A site made of exposed β-strands and nonpolar helix faces poses a double chemical problem: a binder must offer hydrogen-bond partners to the backbone while fitting side chains against an uneven, oily surface. Here that site belongs to 3-keto-steroid reductase from Euteleostomi, and the sequence may represent only one domain.

Target sequence: MEKVILVTGANSGIGLALCERLLYEDSQLQLCLACRNMQRAEAARSALLTSHPDAQIDLLHLDVGSVRSVLHAAHKVKARYNRLDYLYLNAGIMPNPQIDIKAFFKGLFSR

Starting minibinder, 70 residues: DKLVMIMGGLEVIVERLSKDTLRVRAYPDEDVRDLKVVIVFPHDGEVKEVEIDVDELKPGEVIEKEVDLN

In silico complex, binder last:
């Protein structure tokens, strides 16, 4: 059974390294890169495919600072996948005190 | 220093208590199932992960965990 893993901030150095590790540990997982900048998301996907040519990698636009973006992304995740097994919240920097993703996860859990 | 993350039916608050210690509190709002939330952050040149297994959370209960980053 394929695990579905969503990674926020996947185009950062930390996020990309995390994705490399995840694909190394389980080559069959379904990975979703949730990024604000889709050009950088595509570059991250290409880099991962260089090391993992058969990897299953989807892209998702997600701006955690925008409620509308969060709601839209949650809708896409629910439509695309039967479930979500892991959610990696990669804030990058600890001093960022506020990320309001409440609507995104309320959308995922309201069944 | 304090990081507050609000996720749908779950609020997660991460506080830095010291250089090497985080306090993670989770406030479940409704039944949340079959999800593991992993908080990823840099610490002393390494990347640290704190995993929260949502299946162990009960509505109305606060789960508090102090995490030693060393």
């Amino acid at each position: 059974m394929e695990k579905v893993i969503l990674v926020t901030g996947a185009n950062s150095g930390i996020g990309l390294a995390l994705c490399e590790r995840l694909l190394y540990e389980d080559s069959q997982l379904q990975l979703c890169l949730a990024c604000r900048n889709m050009q950088r998301a595509e570059a991250a996907r290409s880099a991962l495919l260089t090391s993992h040519p058969d990897a299953q990698i989807d892209l998702l636009h997600l701006d955690v600072g925008s409620v509308r973006s969060v709601l839209h992304a949650a809708h896409k995740v629910k439509a695309r996948y039967n479930r979500l097994d892991y959610l990696y919240l990669n804030a990058g920097i600890m001093p960022n005190p506020q990320i309001d993703i409440k609507a995104f996860f309320k959308g995922l859990f309201s069944r | 220093d304090k990081l507050v993350m609000i996720m749908g039916g779950l609020e997660v608050i991460v506080e830095r208590l010291s250089k090497d210690t985080l306090r993670v509190r989770a406030y479940p709002d409704e039944d949340v199932r079959d999800l593991k939330v992993v908080i990823v952050f840099p610490h002393d040149g390494e990347v640290k992960e704190v995993e929260i297994d949502v299946d162990e959370l009960k509505p109305g209960e606060v789960i508090e965990k102090e995490v030693d980053l060393n």

All structures and binding changes here are computed from modelled interfaces, not measured.

At the start, the binder's fourth strand pairs with the target's backbone at Asp85, Leu87 and Leu89. Its first strand lies against target Leu89, Pro97, Ile101 and Phe105, and binder Glu49 forms a salt bridge with target Arg21. Each round changes the current lead, the best binder so far.

## Round 1: Val38

With tyrosine in place of Val38, the binder is predicted to bind more weakly. The valine, on strand 4, rests against target Tyr88 while its backbone hydrogen-bonds to Leu87 and Leu89. A large ring may crowd this pairing, but the variant cannot be placed reliably enough to tell. The starting design remains the current lead.

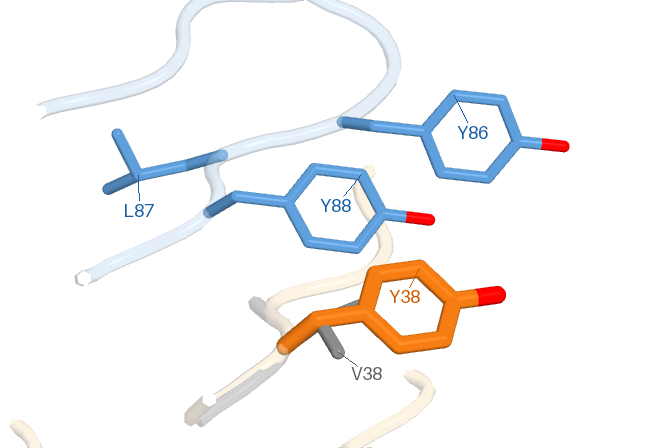
Tyrosine (orange) in place of Val38 (gray), with target Tyr86, Leu87 and Tyr88 (blue). Each close-up shows one of several predicted models, with close polar atoms joined by dashes; some don't hold up in repeat predictions, and the text doesn't count them.

## Round 2: Glu11

Leucine in place of Glu11 gives a design predicted to bind much more tightly. The glutamate, on strand 2, has no stable partner, whereas leucine meets Ile101 and Phe104 on a target helix. The binder repositions, and its Leu3, Val4 and Met5 reach target Pro95, Ile99 and Leu62, respectively. Leucine probably suits this oily face because it can be buried without stripping water from a charge. The change is kept.

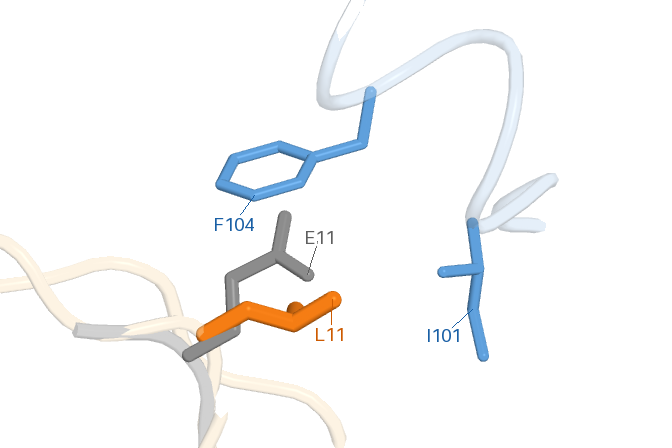
Leucine in place of Glu11 near target Ile101 and Phe104, with the old binder overlaid on the new pose.

## Round 3: Ile39

Valine in place of Ile39 leaves predicted binding about the same. The shorter side chain only grazes target Leu89, which isoleucine lies against, and contacts with target Pro95, Ile99 and Phe105 lapse elsewhere. These particular contacts seem to contribute little. The current lead keeps Ile39.

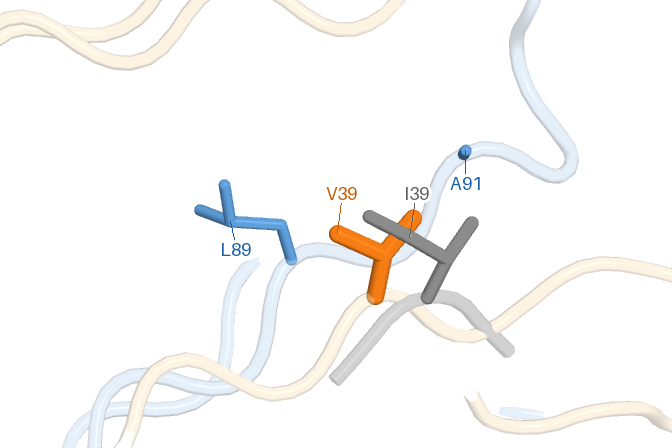
Valine in place of Ile39, with target Leu89 and Ala91.

## Round 4: Val4

With methionine in place of Val4, the design is predicted to bind about as tightly as before. This strand 1 position holds on to target Ile99 but gives up Pro97, and binder Leu3 leaves target Pro95. Either nonpolar side chain appears adequate, and valine stays.

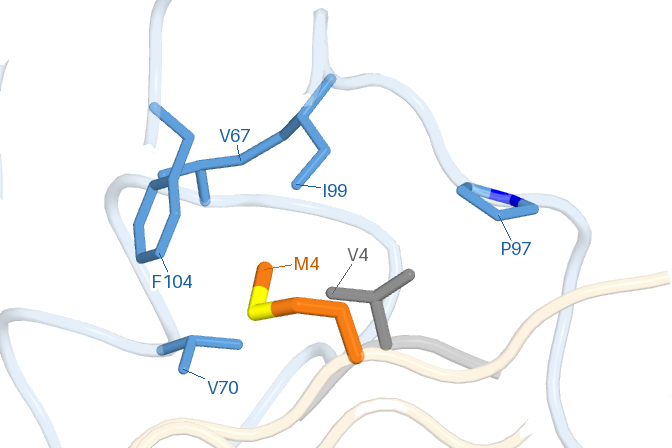
Methionine in place of Val4, with target Pro97, Ile99 and Phe104 among the residues shown.

## Round 5: Val37

The design with tyrosine in place of Val37 is predicted to bind much more weakly. On strand 4, valine sits against target Leu89; tyrosine meets Leu87 instead, and binder Val12 also loses Leu89. The ring is probably too bulky for the space beside the paired strands. The change is dropped.

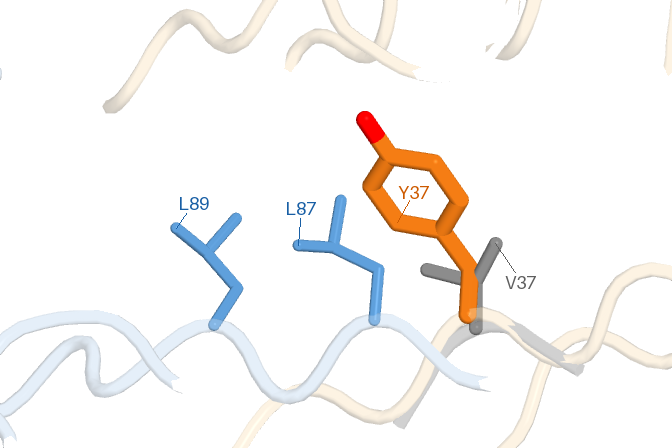
Tyrosine in place of Val37, with target Leu87 and Leu89.

## Round 6: Met7

Serine in place of Met7 greatly weakens predicted binding. From strand 1, methionine reaches into a nonpolar pocket formed by target Leu6, Ala73, Ala74, Val77 and Leu87. Serine retains only Leu87, so the short, polar side chain probably leaves the pocket unfilled. Methionine stays.

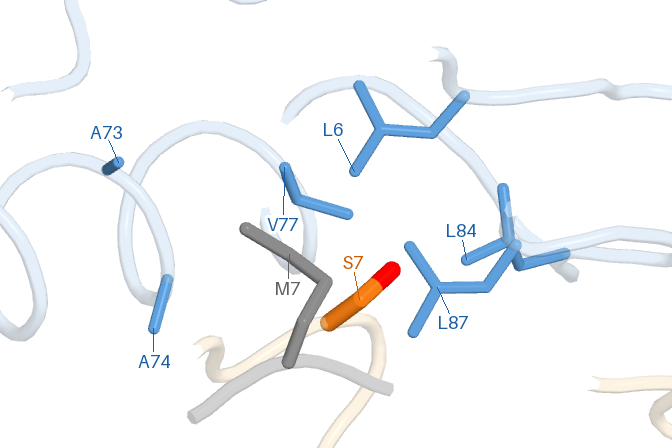
Serine in place of Met7, with target Leu6, Ala73, Ala74, Val77, Leu84 and Leu87.

## Round 7: Ile6 and Val47

With aspartate in place of Ile6 and isoleucine in place of Val47, the binder is predicted to bind much more weakly. Ile6 covers target Val70, Leu71 and Phe104, while aspartate merely brushes Lys102 in a shifted complex. Position 47, on strand 5, meets target Ile14 either way. Putting a charge at an oily patch is the likelier cause, although neither change is tested alone. Both are discarded.

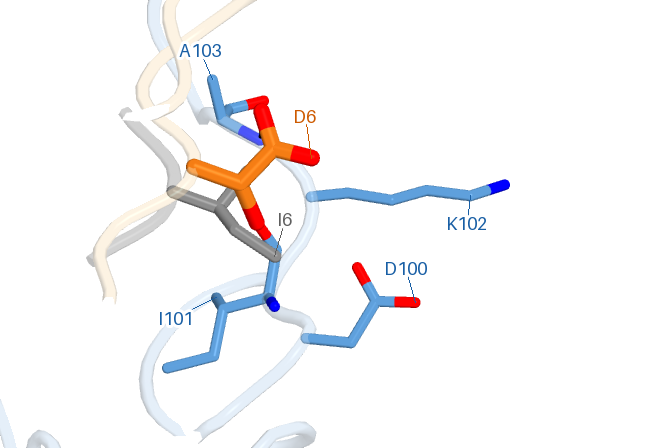
Aspartate in place of Ile6 near target Asp100 to Ala103, with the old binder overlaid on the new pose.

## Round 8: Met5 and Leu35

Valine in place of Met5, together with phenylalanine in place of Leu35, yields a design predicted to bind more weakly. Valine keeps target Leu89 but loses Leu62 and Val64. On strand 4, phenylalanine adds target Leu87 to leucine's contacts with Leu84, Asp85 and Tyr86. Lost reach at position 5 may outweigh the gains, which include a backbone hydrogen bond from binder Lys2 to target Asn96, but the effects cannot be separated. Neither change is kept.

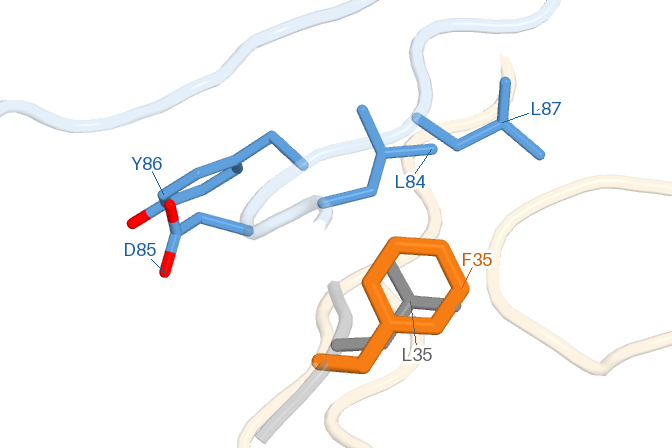
Phenylalanine in place of Leu35, with target Leu84 to Leu87.

## Round 9: Leu11 and Val40

Carrying asparagine in place of Leu11 and leucine in place of Val40, the binder is predicted to bind far more weakly. In the current lead, Leu11 touches target Ile101 and Phe104, and the Val40 backbone hydrogen-bonds to target Leu89 and Ala91. The variant has no trustworthy bound arrangement, so either region, or both, could be disturbed. The current lead stands.

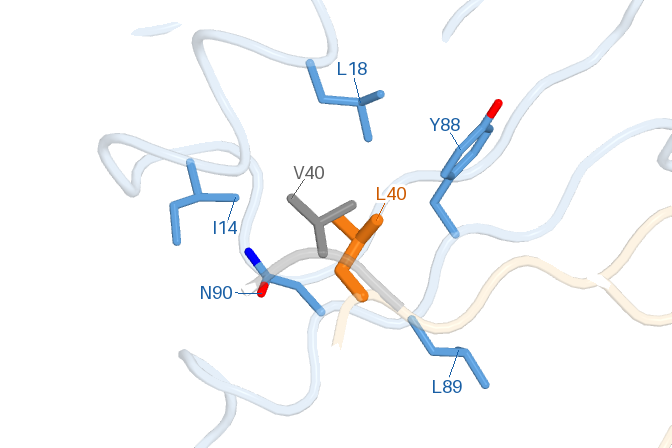
Leucine in place of Val40, with target Ile14, Leu18, Tyr88, Leu89 and Asn90.

## Round 10: Val4 and Val12

Methionine in place of Val4 and arginine in place of Val12 make predicted binding much weaker. The binder shifts, position 4 loses its hold on target Pro97 and Ile99, and Met5 leaves target Leu62 and Val64. On strand 2, position 12 trades target Leu89 for Phe109. Since methionine alone is neutral in round 4, suspicion falls on the long, charged arginine at a compact nonpolar contact. Both changes are dropped.

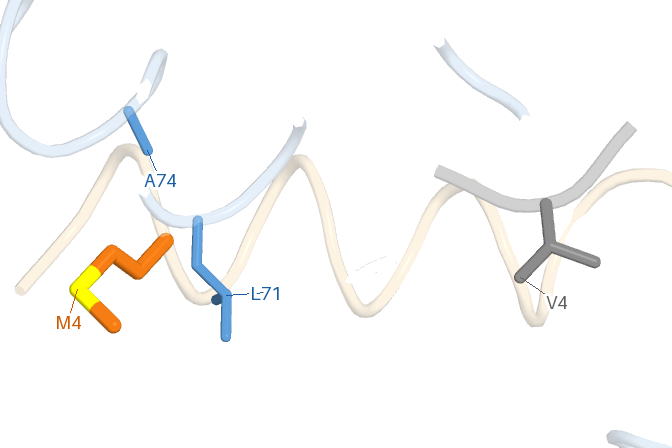
Methionine in place of Val4 near target Leu71 and Ala74, with the old binder overlaid on the new pose.

## Round 11: Leu3

Tryptophan in place of Leu3 makes no clear difference to predicted binding. Leucine, early in strand 1, contacts Ala91 and Pro95 in a target loop; tryptophan settles on Met94 instead. The loop may offer alternative resting places of similar value. Leucine is retained.

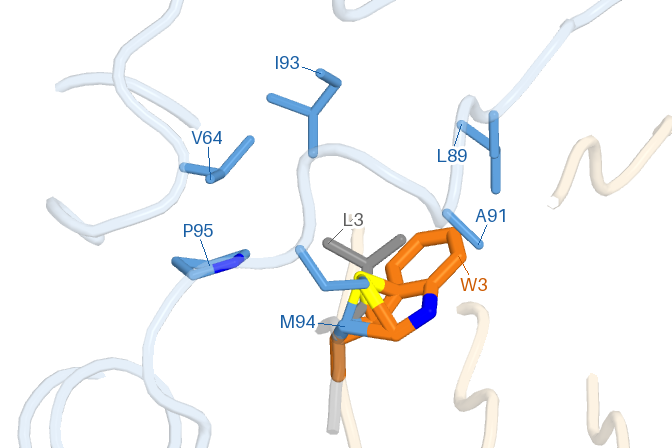
Tryptophan in place of Leu3, with target residues including Ala91, Met94 and Pro95.

## Round 12: Pro28

With phenylalanine in place of Pro28, the design is predicted to bind much more weakly. Proline, on strand 3, only skims target Phe105, and phenylalanine finds no lasting partner, so direct contacts explain little. Binder Met5 does lose target Leu62 and Val64, hinting that proline's rigid ring helps shape the binder. Proline stays.

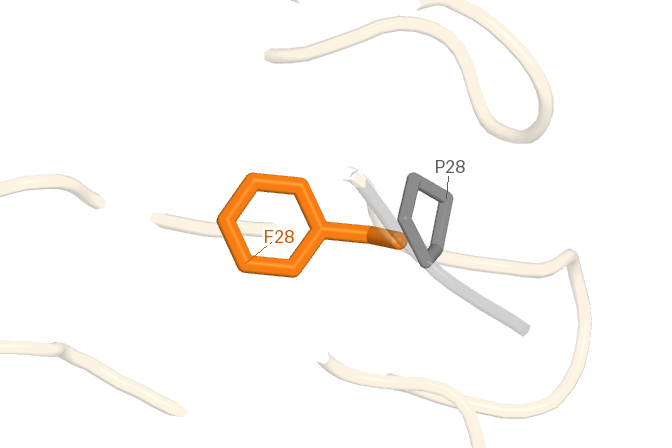
Phenylalanine in place of Pro28, with no target residue near enough to show.

## Round 13: Asp1 and Ile6

Serine in place of Asp1 and tyrosine in place of Ile6 produce a binder predicted to bind more tightly. Tyrosine keeps target Leu71 and Phe104, gives up Val70, and adds Ala74 and Leu108. Serine, like aspartate, only brushes the target loop around Met94. Binder Lys2 and Val4 also gain target Ile101 and Phe104, respectively. A broad ring bridging the helices is a plausible explanation, though the credit belongs to the pair. Both enter the current lead.

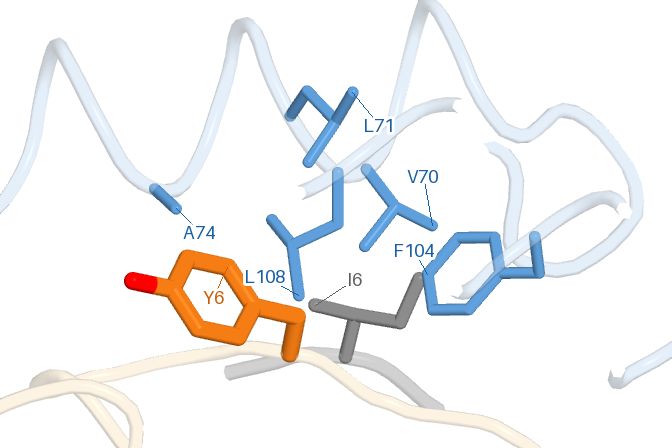
Tyrosine in place of Ile6, with target Val70, Leu71, Ala74, Phe104 and Leu108.

## Round 14: Leu11

With asparagine in place of Leu11, now alone, the binder is predicted to bind much more weakly. Leucine by now lies against target Phe104 and Phe105. Asparagine makes no persistent contact, the binder moves, and its Tyr6 loses target Phe104. Asparagine is close to leucine in size, so polarity is the likely problem, consistent with the original glutamate. Leucine stays.

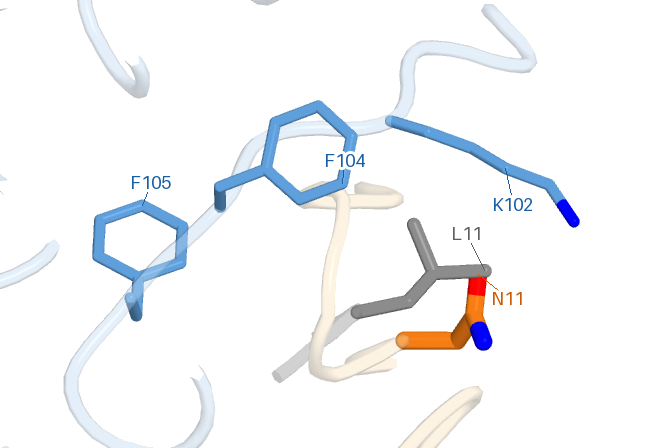
Asparagine in place of Leu11, with target Lys102, Phe104 and Phe105.

## Round 15: Phe41

The design with valine in place of Phe41 is predicted to bind more tightly. Phenylalanine, on strand 4, presses against target Ala91, which valine scarcely reaches. Neighbouring binder Val40 trades target Tyr88 for Asn90. The contacts do not readily explain the gain, though less bulk may let the strand settle more comfortably. Valine is carried forward.

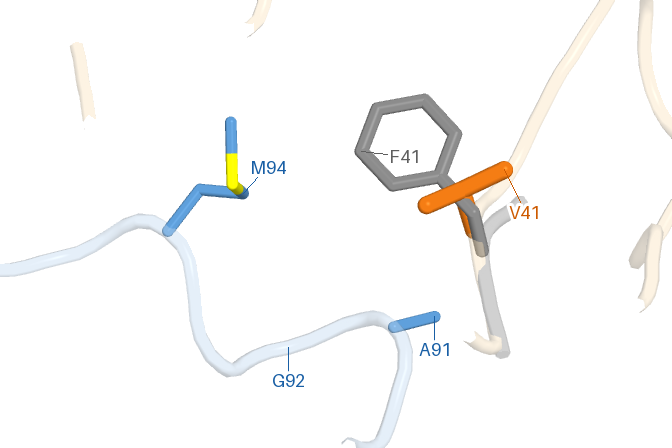
Valine in place of Phe41, with target Ala91, Gly92 and Met94.

## Round 16: Met5 and Val14

With phenylalanine in place of Met5 and alanine in place of Val14, the binder is predicted to bind more weakly. The ring keeps target Leu62, Val64 and Leu89 and adds Thr8, Val70 and Leu87. On strand 2, position 14 swaps a faint contact with target Leu89 for one with Ile93. The ring may crowd its pocket, or alanine may loosen the binder's own packing. Neither change is adopted.

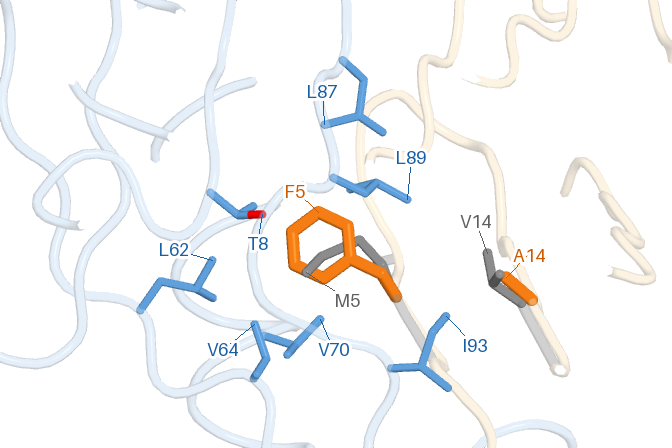
Phenylalanine in place of Met5 and alanine in place of Val14, with target residues including Leu62, Val64, Leu89 and Ile93.

## What this target wants

The best design overall comes from round 15. It carries Ser1, Tyr6, Leu11 and Val41, and is predicted to bind much more tightly than the start, with a confidently modelled interface.

Final sequence: SKLVMYMGGLLVIVERLSKDTLRVRAYPDEDVRDLKVVIVVPHDGEVKEVEIDVDELKPGEVIEKEVDLN

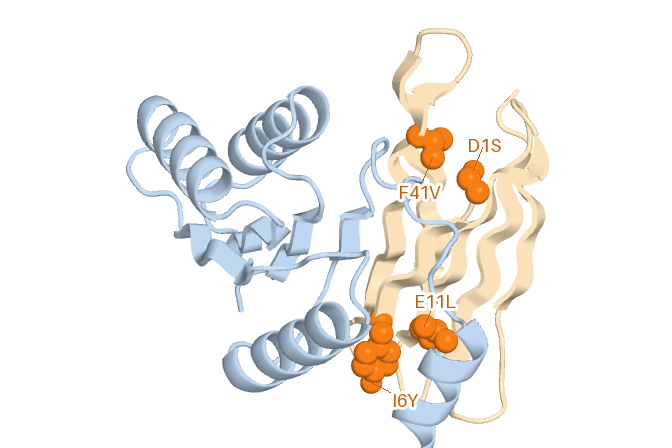
The final complex, with the target pale blue, the binder pale orange and side chains that differ from the start as orange spheres.

The predictions favor a paired strand backed by fitted nonpolar side chains. Binder Lys36, Val38 and Val40 hydrogen-bond along the target backbone between Asp85 and Ala91. Compact valine does better than the aromatics tried at binder positions 37, 38 and 41. Binder Glu30 and Glu49 form salt bridges with target Lys78 and Arg21, although their value is untested.

The clearest preferences on the binder are for a long nonpolar side chain at position 7, leucine at 11 against the target's phenylalanine-bearing helix, and proline at 28. Paired changes suggest, less firmly, flexible methionine at 5, an aromatic ring at 6 and a small nonpolar residue at 12. Positions 3, 4 and 39 tolerate the nonpolar alternatives tried.

The predictions disfavor charged or small polar side chains at the oily contacts, and bulky rings at the centre of the paired strand. Fit appears to matter more than touching as much of the target as possible.